User: Which surface does the binder cover on this YCII-related domain-containing protein from Ophiocordyceps australis?

Target: MASSIAKKYDFIVLVPDKPNAQAKRLQVRPLHMQKLTPKVESGTWKLGGAILNELPKDDNPNGFNFAGSALICVAENKDQVIQQLRDDVYATEGVWDVDNAQIYPFICATR

Starting minibinder: MFSKSEEEIIEELKKMNKEDRIERRQELYERLFQLSQKPEKTKEDRKEAEFLKNALRKIIKQFFPKHIYLDQQIIDENDRFLNQ

Predicted starting complex, target first:
Amino acid sequence: MASSIAKKYDFIVLVPDKPNAQAKRLQVRPLHMQKLTPKVESGTWKLGGAILNELPKDDNPNGFNFAGSALICVAENKDQVIQQLRDDVYATEGVWDVDNAQIYPFICATR
Amino acid sequence: MFSKSEEEIIEELKKMNKEDRIERRQELYERLFQLSQKPEKTKEDRKEAEFLKNALRKIIKQFFPKHIYLDQQIIDENDRFLNQ
């Protein structure tokens, strides 16, 4: 049992992809999405999706021009959000540029 | 299409709580990913992958309908590599 339950907050996150990460992102995307599902189910990540540099031509991810990811993460503080990003396969496989992630506390007005 | 192994998995899941069902689904996903990423897939690998896809589709529909679109995308993502 943890010592105490600390208050948790929502954080909006924009994490860019590293340069030339598209091939690696596509390769590991199935694993990223598999590991994403439990985080969504537990409420740790309230939203997750890809940011694109331009509108997609169709629904085939092979043609997407990925810029990074957008998330709503639940944590006690920013350092914990950074750790959640670092633990993701996109970070460990060199897709996400976590050092340049934009992370802000977030008060959600709608769903 | 059907096998006793698929039916056994479904029957096991019926007896599990939500957290255990999630863990079993993730194990099946992990195995599907491993197969999809093999550089040289044997006939048995492709047969196992097809079994996993079919089992996962049934499990998702029956036990995880709230997130069906996300789970379907996961299967489709792996399938792109299985058909290569």

Model: It covers a mostly helical stretch of the target, from Gln27 to Glu41, mainly using its own helices 2 and 4. All structures and binding effects here are predictions, not measurements. Each trial is compared with the parent sequence, the best design so far.

User: What does R25K/F33W do in the binder?

Model: Binder Arg25 forms a salt bridge with target Glu41, and binder Phe33 rests on target Pro30 and Leu31. The predicted effect is neutral, so the parent sequence stays. Lysine and tryptophan preserve those interactions.

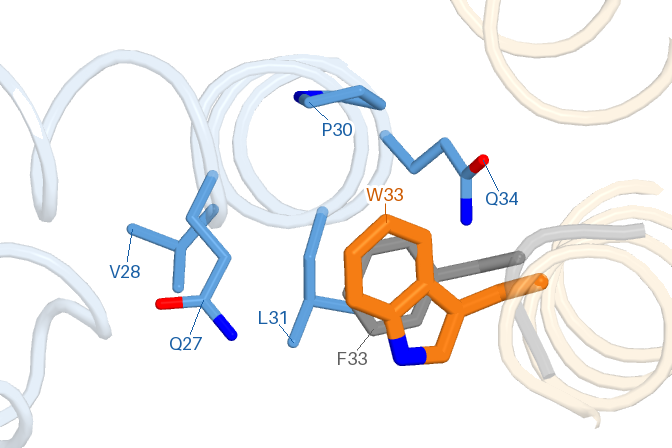
F33W is shown by target Pro30 and Leu31, with the old side chain gray, the new one orange and target residues blue. Dashes in these pictures mark polar contacts in a single prediction; the text goes by what most predictions agree on, which may be fewer bonds.

User: And H67Y?

Model: Binder His67, in a loop, lies against target Glu41. The mutation is favored by the calculation and enters the parent sequence. Tyrosine also reaches target Val40, probably covering more nonpolar surface.

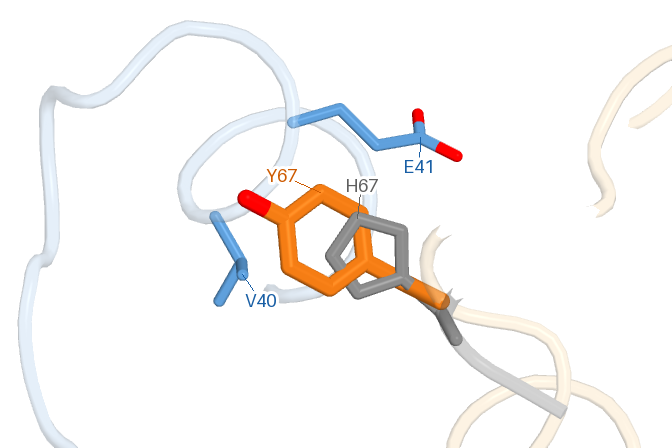
H67Y is shown with target Val40 and Glu41.

User: What about L70I?

Model: Binder Leu70, on helix 4, touches target Val40. The variant is predicted to bind worse and is dropped. Isoleucine meets target Thr37 instead, suggesting that branching near the backbone costs reach.

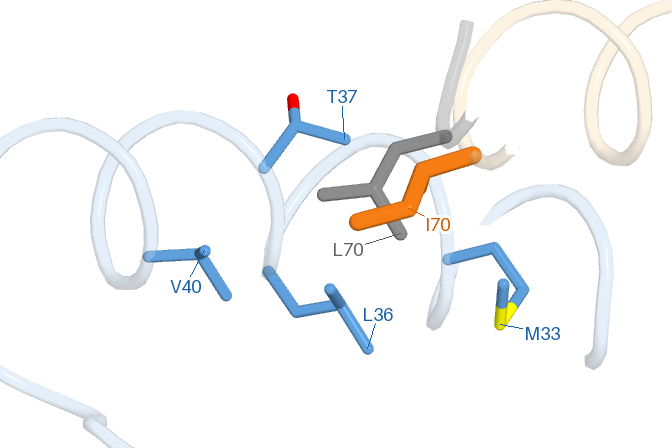
L70I is shown with target Thr37 and Val40.

User: How does L70E/F81R fare?

Model: Besides Leu70's contact with target Val40, this alters binder Phe81, which covers target Gln27 and Pro30. The calculation strongly disfavors the pair. No reliable pose emerges; charges may suit these nonpolar contacts poorly, though either mutation could be responsible.

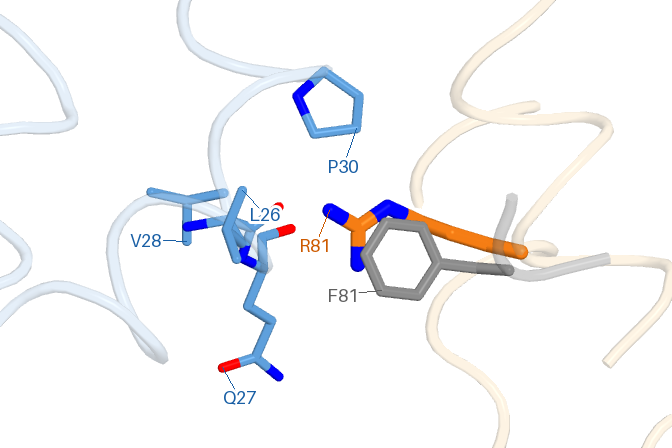
F81R, overlaid on the earlier design's pose, is shown with target Gln27 and Pro30.

User: And F81Y alone?

Model: This adds a hydroxyl to the ring lying on target Gln27 and Pro30. By the model, it is less likely to bind. Tyrosine hydrogen-bonds to the backbone of target Leu26 and Gln27 but leaves Pro30, apparently a poor exchange.

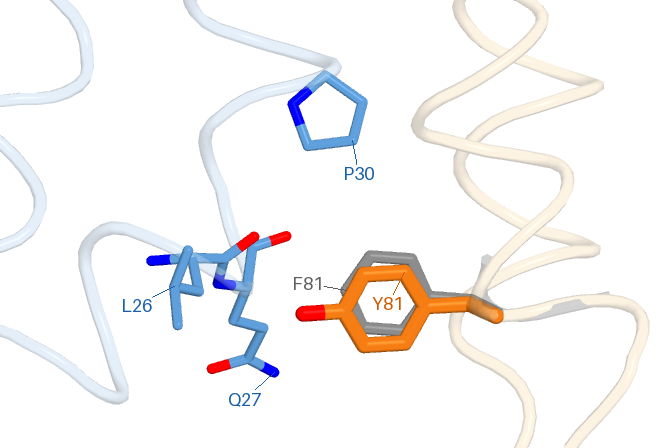
F81Y is shown with target Leu26, Gln27 and Pro30.

User: What happens with F33Y/F81L?

Model: Both binder phenylalanines touch target Pro30, with Phe33 also on Leu31 and Phe81 on Gln27. The predicted effect is positive, and both mutations join the parent sequence. Tyrosine adds target Val28, while leucine keeps the old contacts. Packing may improve, but neither can be credited separately.

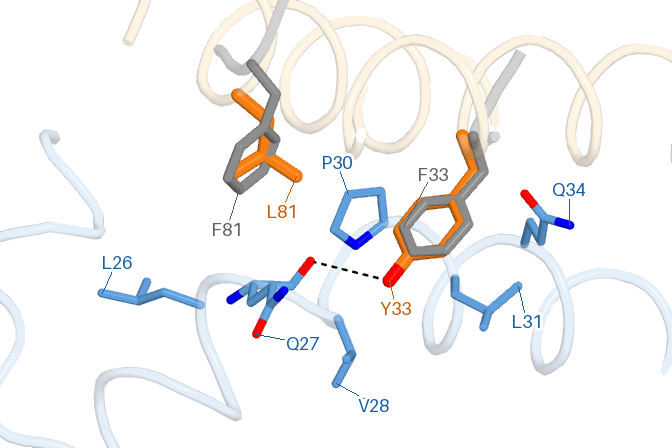
F33Y/F81L is shown with target Gln27, Val28, Pro30 and Leu31.

User: What about E30Y/D71H?

Model: Binder Glu30 hydrogen-bonds to target Gln34, and binder Asp71 sits near the like-charged target Glu41. This variant is predicted to bind better and becomes the parent sequence. Tyrosine settles on target Leu31, and histidine hydrogen-bonds to Glu41. Added packing and relief of repulsion could both contribute.

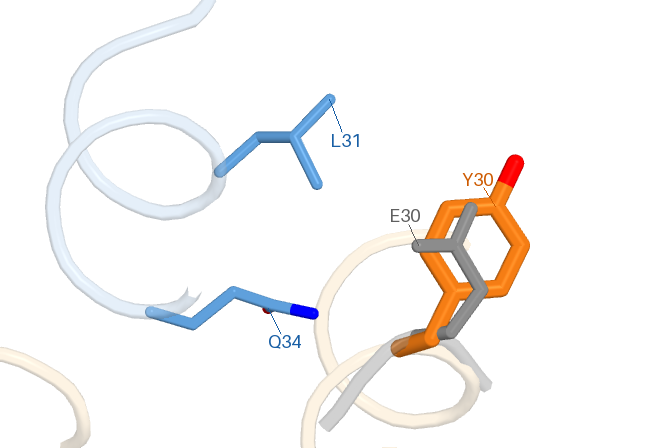
E30Y is shown with target Leu31 and Gln34.

User: Does I22K/I75L matter?

Model: Neither binder isoleucine has a consistent target contact in the parent sequence. The calculation is indifferent, so neither mutation is kept. Lysine only grazes target Glu41, leucine stays uninvolved, and binder His71 loses its hydrogen bond.

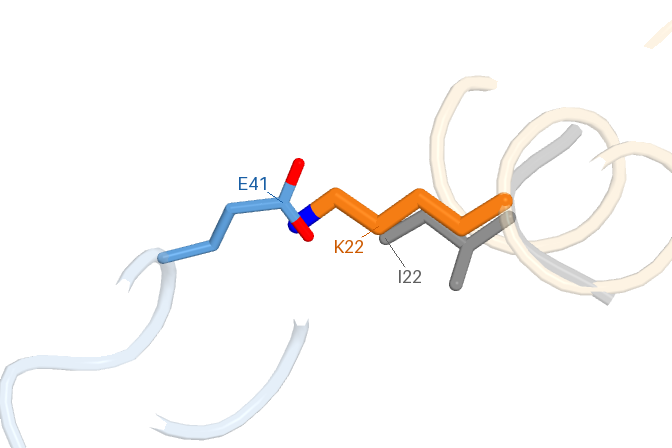
I22K is shown with target Glu41.

User: And L70W/R80Y?

Model: Binder Leu70 now nestles against target Leu36, Thr37 and Val40. Binder Arg80 lies along target Leu26, Pro61 and Asn62, hydrogen-bonding to Asn62 and the Leu26 backbone. Predicted binding is far worse. Tryptophan adds target Met33 and a hydrogen bond to Thr37, but tyrosine retains only Asn62. Losing arginine's contacts may outweigh the gains, or tryptophan may be too bulky.

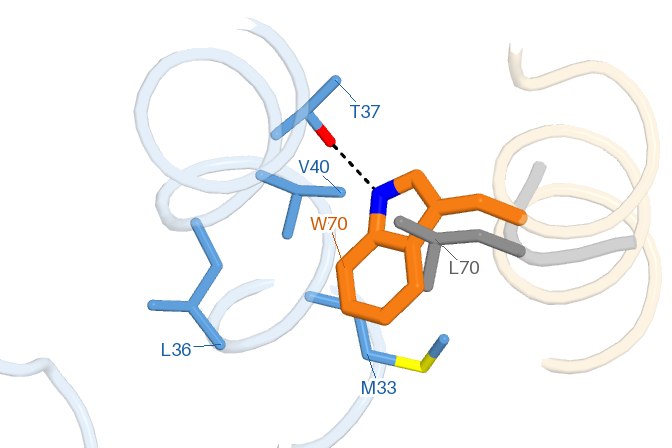
L70W is shown with target Met33, Leu36, Thr37 and Val40.

User: How about R25S/Q73R?

Model: Binder Arg25 pairs with target Glu41, and binder Gln73 leans on target Met33. The predicted effect is strongly negative. Serine loses the salt bridge, binder His71 loses its bond to Glu41, and the new arginine approaches target Arg29. Lost attraction and added repulsion are both plausible causes.

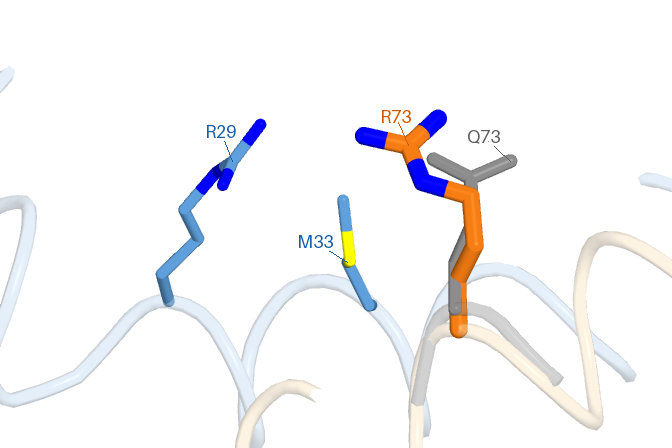
Q73R is shown with target Arg29 and Met33.

User: What does Y29T/Y30L do?

Model: Binder Tyr29 rests on target Gln34, and binder Tyr30 on target Leu31. The pair is disfavored by the calculation. Threonine still meets Gln34, but leucine only brushes Leu31 and Gln34, so the smaller side chains may cover too little together.

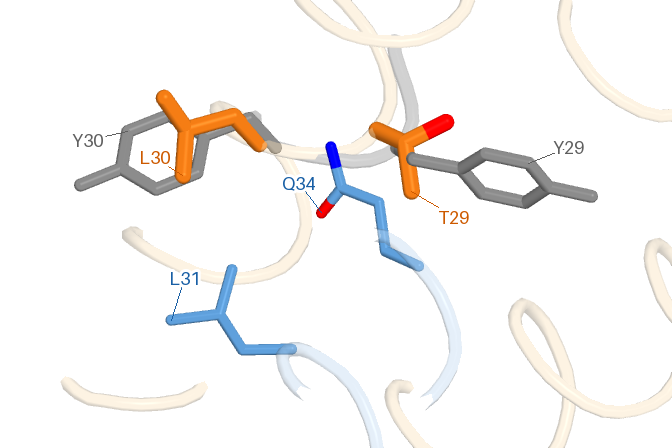
Y29T/Y30L is shown with target Leu31 and Gln34.

User: And Q37H/R80T?

Model: Binder Gln37 hydrogen-bonds to the side chain and backbone of target Gln27, while binder Arg80 spans target Leu26, Pro61 and Asn62. The model finds binding much less likely. Histidine keeps the backbone bond and touches target Pro30, but threonine makes no lasting contact. Binder Gln73 and Glu77 also lose packing, suggesting that helix 4 loosens.

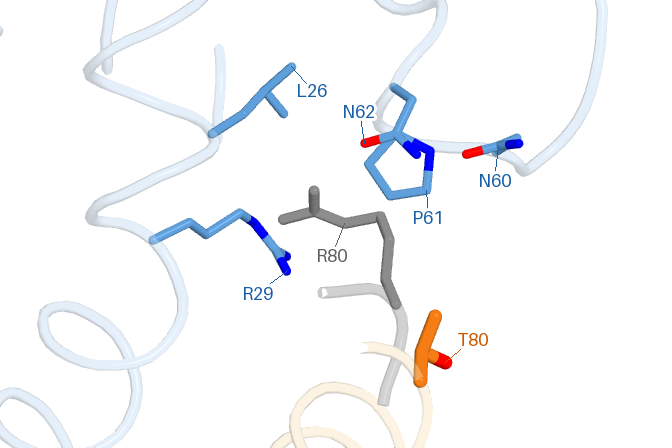
R80T is shown with target Leu26, Pro61 and Asn62.

User: What about Y67T?

Model: Binder Tyr67 covers target Val40 and Glu41. The variant is predicted to bind worse. Threonine gains a hydrogen bond to Glu41 but gives up Val40, supporting the idea that covering this valine matters.

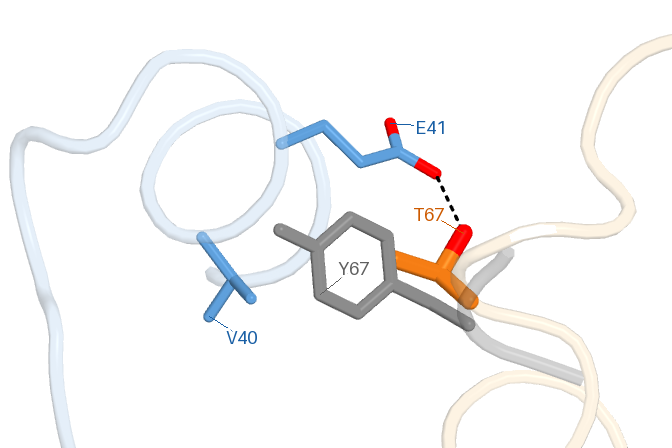
Y67T is shown with target Val40 and Glu41.

User: And Y30F?

Model: Binder Tyr30 sits on target Leu31. Predicted binding is essentially unchanged, and tyrosine stays. Phenylalanine makes the same contact, so the hydroxyl seems dispensable.

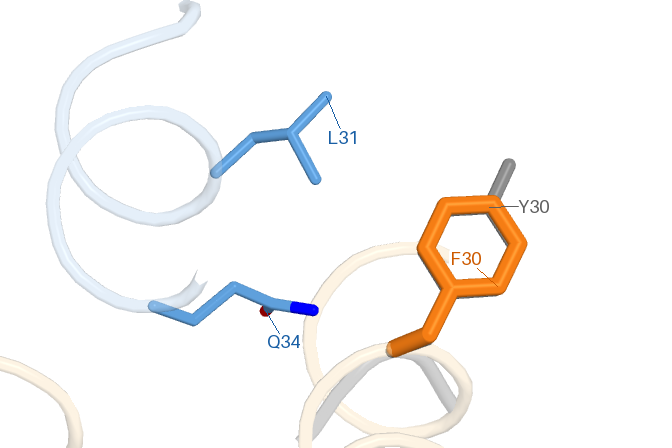
Y30F is shown with target Leu31 and Gln34.

User: How does R25H/I74L turn out?

Model: Binder Arg25 bridges to target Glu41, and binder Ile74 fits against target Met33 and Gln34. The pair is heavily disfavored by the calculation. Without a dependable pose, contacts cannot explain why, though histidine is shorter than arginine and usually uncharged.

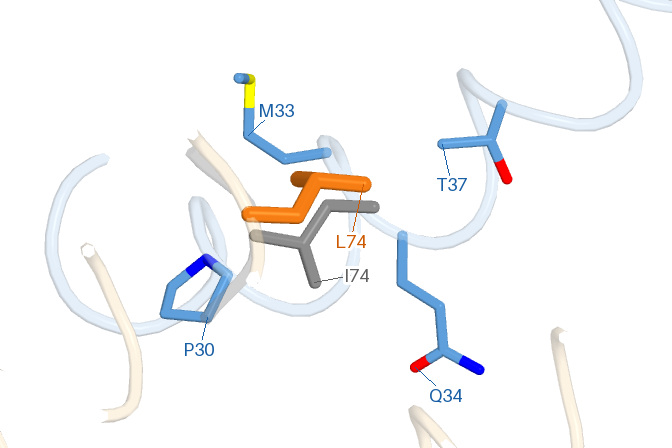
I74L is shown with target Met33 and Gln34.

User: What about Q26F/Y33M?

Model: Binder Gln26 hydrogen-bonds to the backbone of target Gln34 and touches Pro38; binder Tyr33 covers target Pro30 and Leu31. The variant is predicted to bind much worse. Phenylalanine finds no stable partner, methionine holds only Pro30, and several other contacts vanish. Either the lost bond or the lost ring could be responsible.

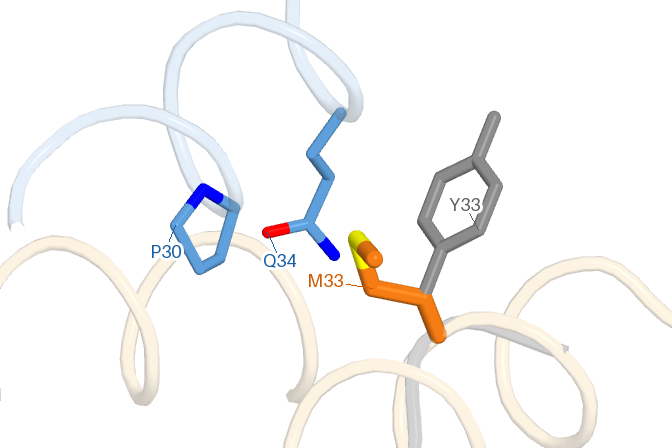
Y33M is shown with target Pro30 and Gln34, with the old binder overlaid on the new pose.

User: And Y30S/L70V?

Model: Binder Tyr30 contacts target Leu31, and binder Leu70 contacts target Leu36, Thr37 and Val40. The predicted effect is negative. Serine trades Leu31 for a hydrogen bond to target Gln34, while valine loses Val40 and merely skims its surroundings. Both changes probably reduce nonpolar burial.

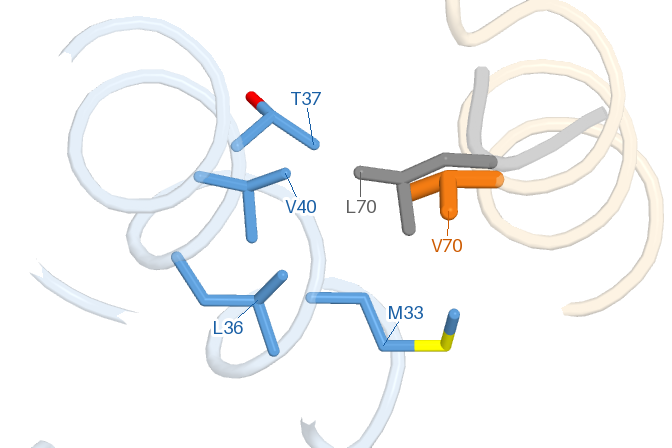
L70V is shown with target Leu36, Thr37 and Val40.

User: What does L70M/N78Q do?

Model: Binder Leu70 occupies that same patch, and binder Asn78 touches target Pro30. By the model, binding is about as likely as before, so the parent sequence stands. Methionine retains target Thr37 and Val40, while glutamine scarcely meets Pro30 and Gln34. Gains and losses elsewhere may cancel.

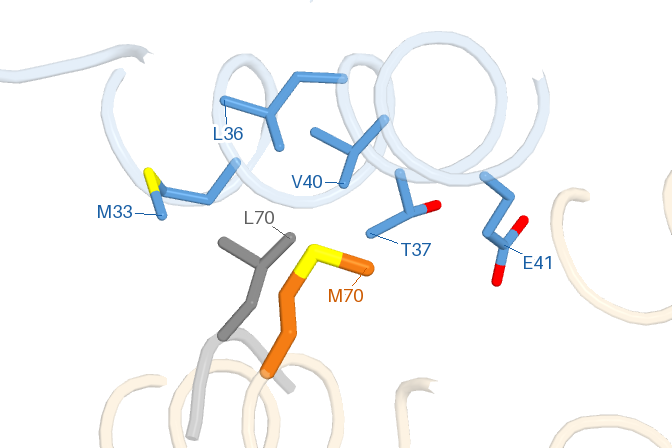
L70M is shown with target Thr37 and Val40.

User: And Y30I/I74T?

Model: Binder Tyr30 lies on target Leu31, and binder Ile74 on target Met33 and Gln34. The predicted effect is negligible, and neither mutation is kept. Threonine preserves its predecessor's contacts, while isoleucine hardly reaches Leu31. New contacts, including binder Arg25 and His71 with target Thr37, may compensate.

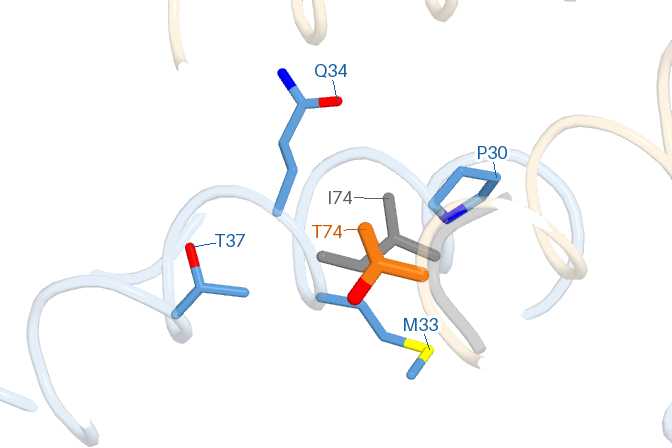
I74T is shown with target Met33 and Gln34.

User: Which design is best overall?

Model: The design carrying E30Y/F33Y/H67Y/D71H/F81L is predicted to bind far better than the start, with a confidently modeled interface.

Final sequence: MFSKSEEEIIEELKKMNKEDRIERRQELYYRLYQLSQKPEKTKEDRKEAEFLKNALRKIIKQFFPKYIYLHQQIIDENDRLLNQ

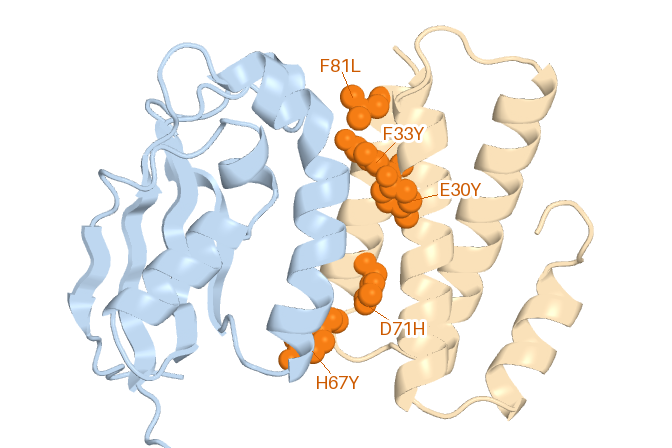
The final complex shows the target in pale blue, the binder in pale orange and the changed side chains as orange spheres.

User: So what does this target want from a binder?

Model: The predictions favor nonpolar cover at both ends of the site. Target Pro30 and Leu31 suit an aromatic at binder position 33, leucine at 81, and tyrosine or phenylalanine at 30, although that ring is not always needed. Target Val40 suits tyrosine at binder position 67 and leucine, or perhaps methionine, at 70.

Around target Glu41, they favor a long, positive side chain at binder position 25 and histidine rather than an acid at 71. Binder Gln26, Gln37 and Arg80 supply hydrogen bonds to the target backbone and appear worth keeping. The evidence for these polar positions comes from paired mutations, so it is less certain.

The calculations argue against short branched side chains at binder position 70 and against trading packing on target Pro30 or Val40 for a hydrogen bond. More tentatively, they disfavor charges on the nonpolar patches and a positive charge near target Arg29.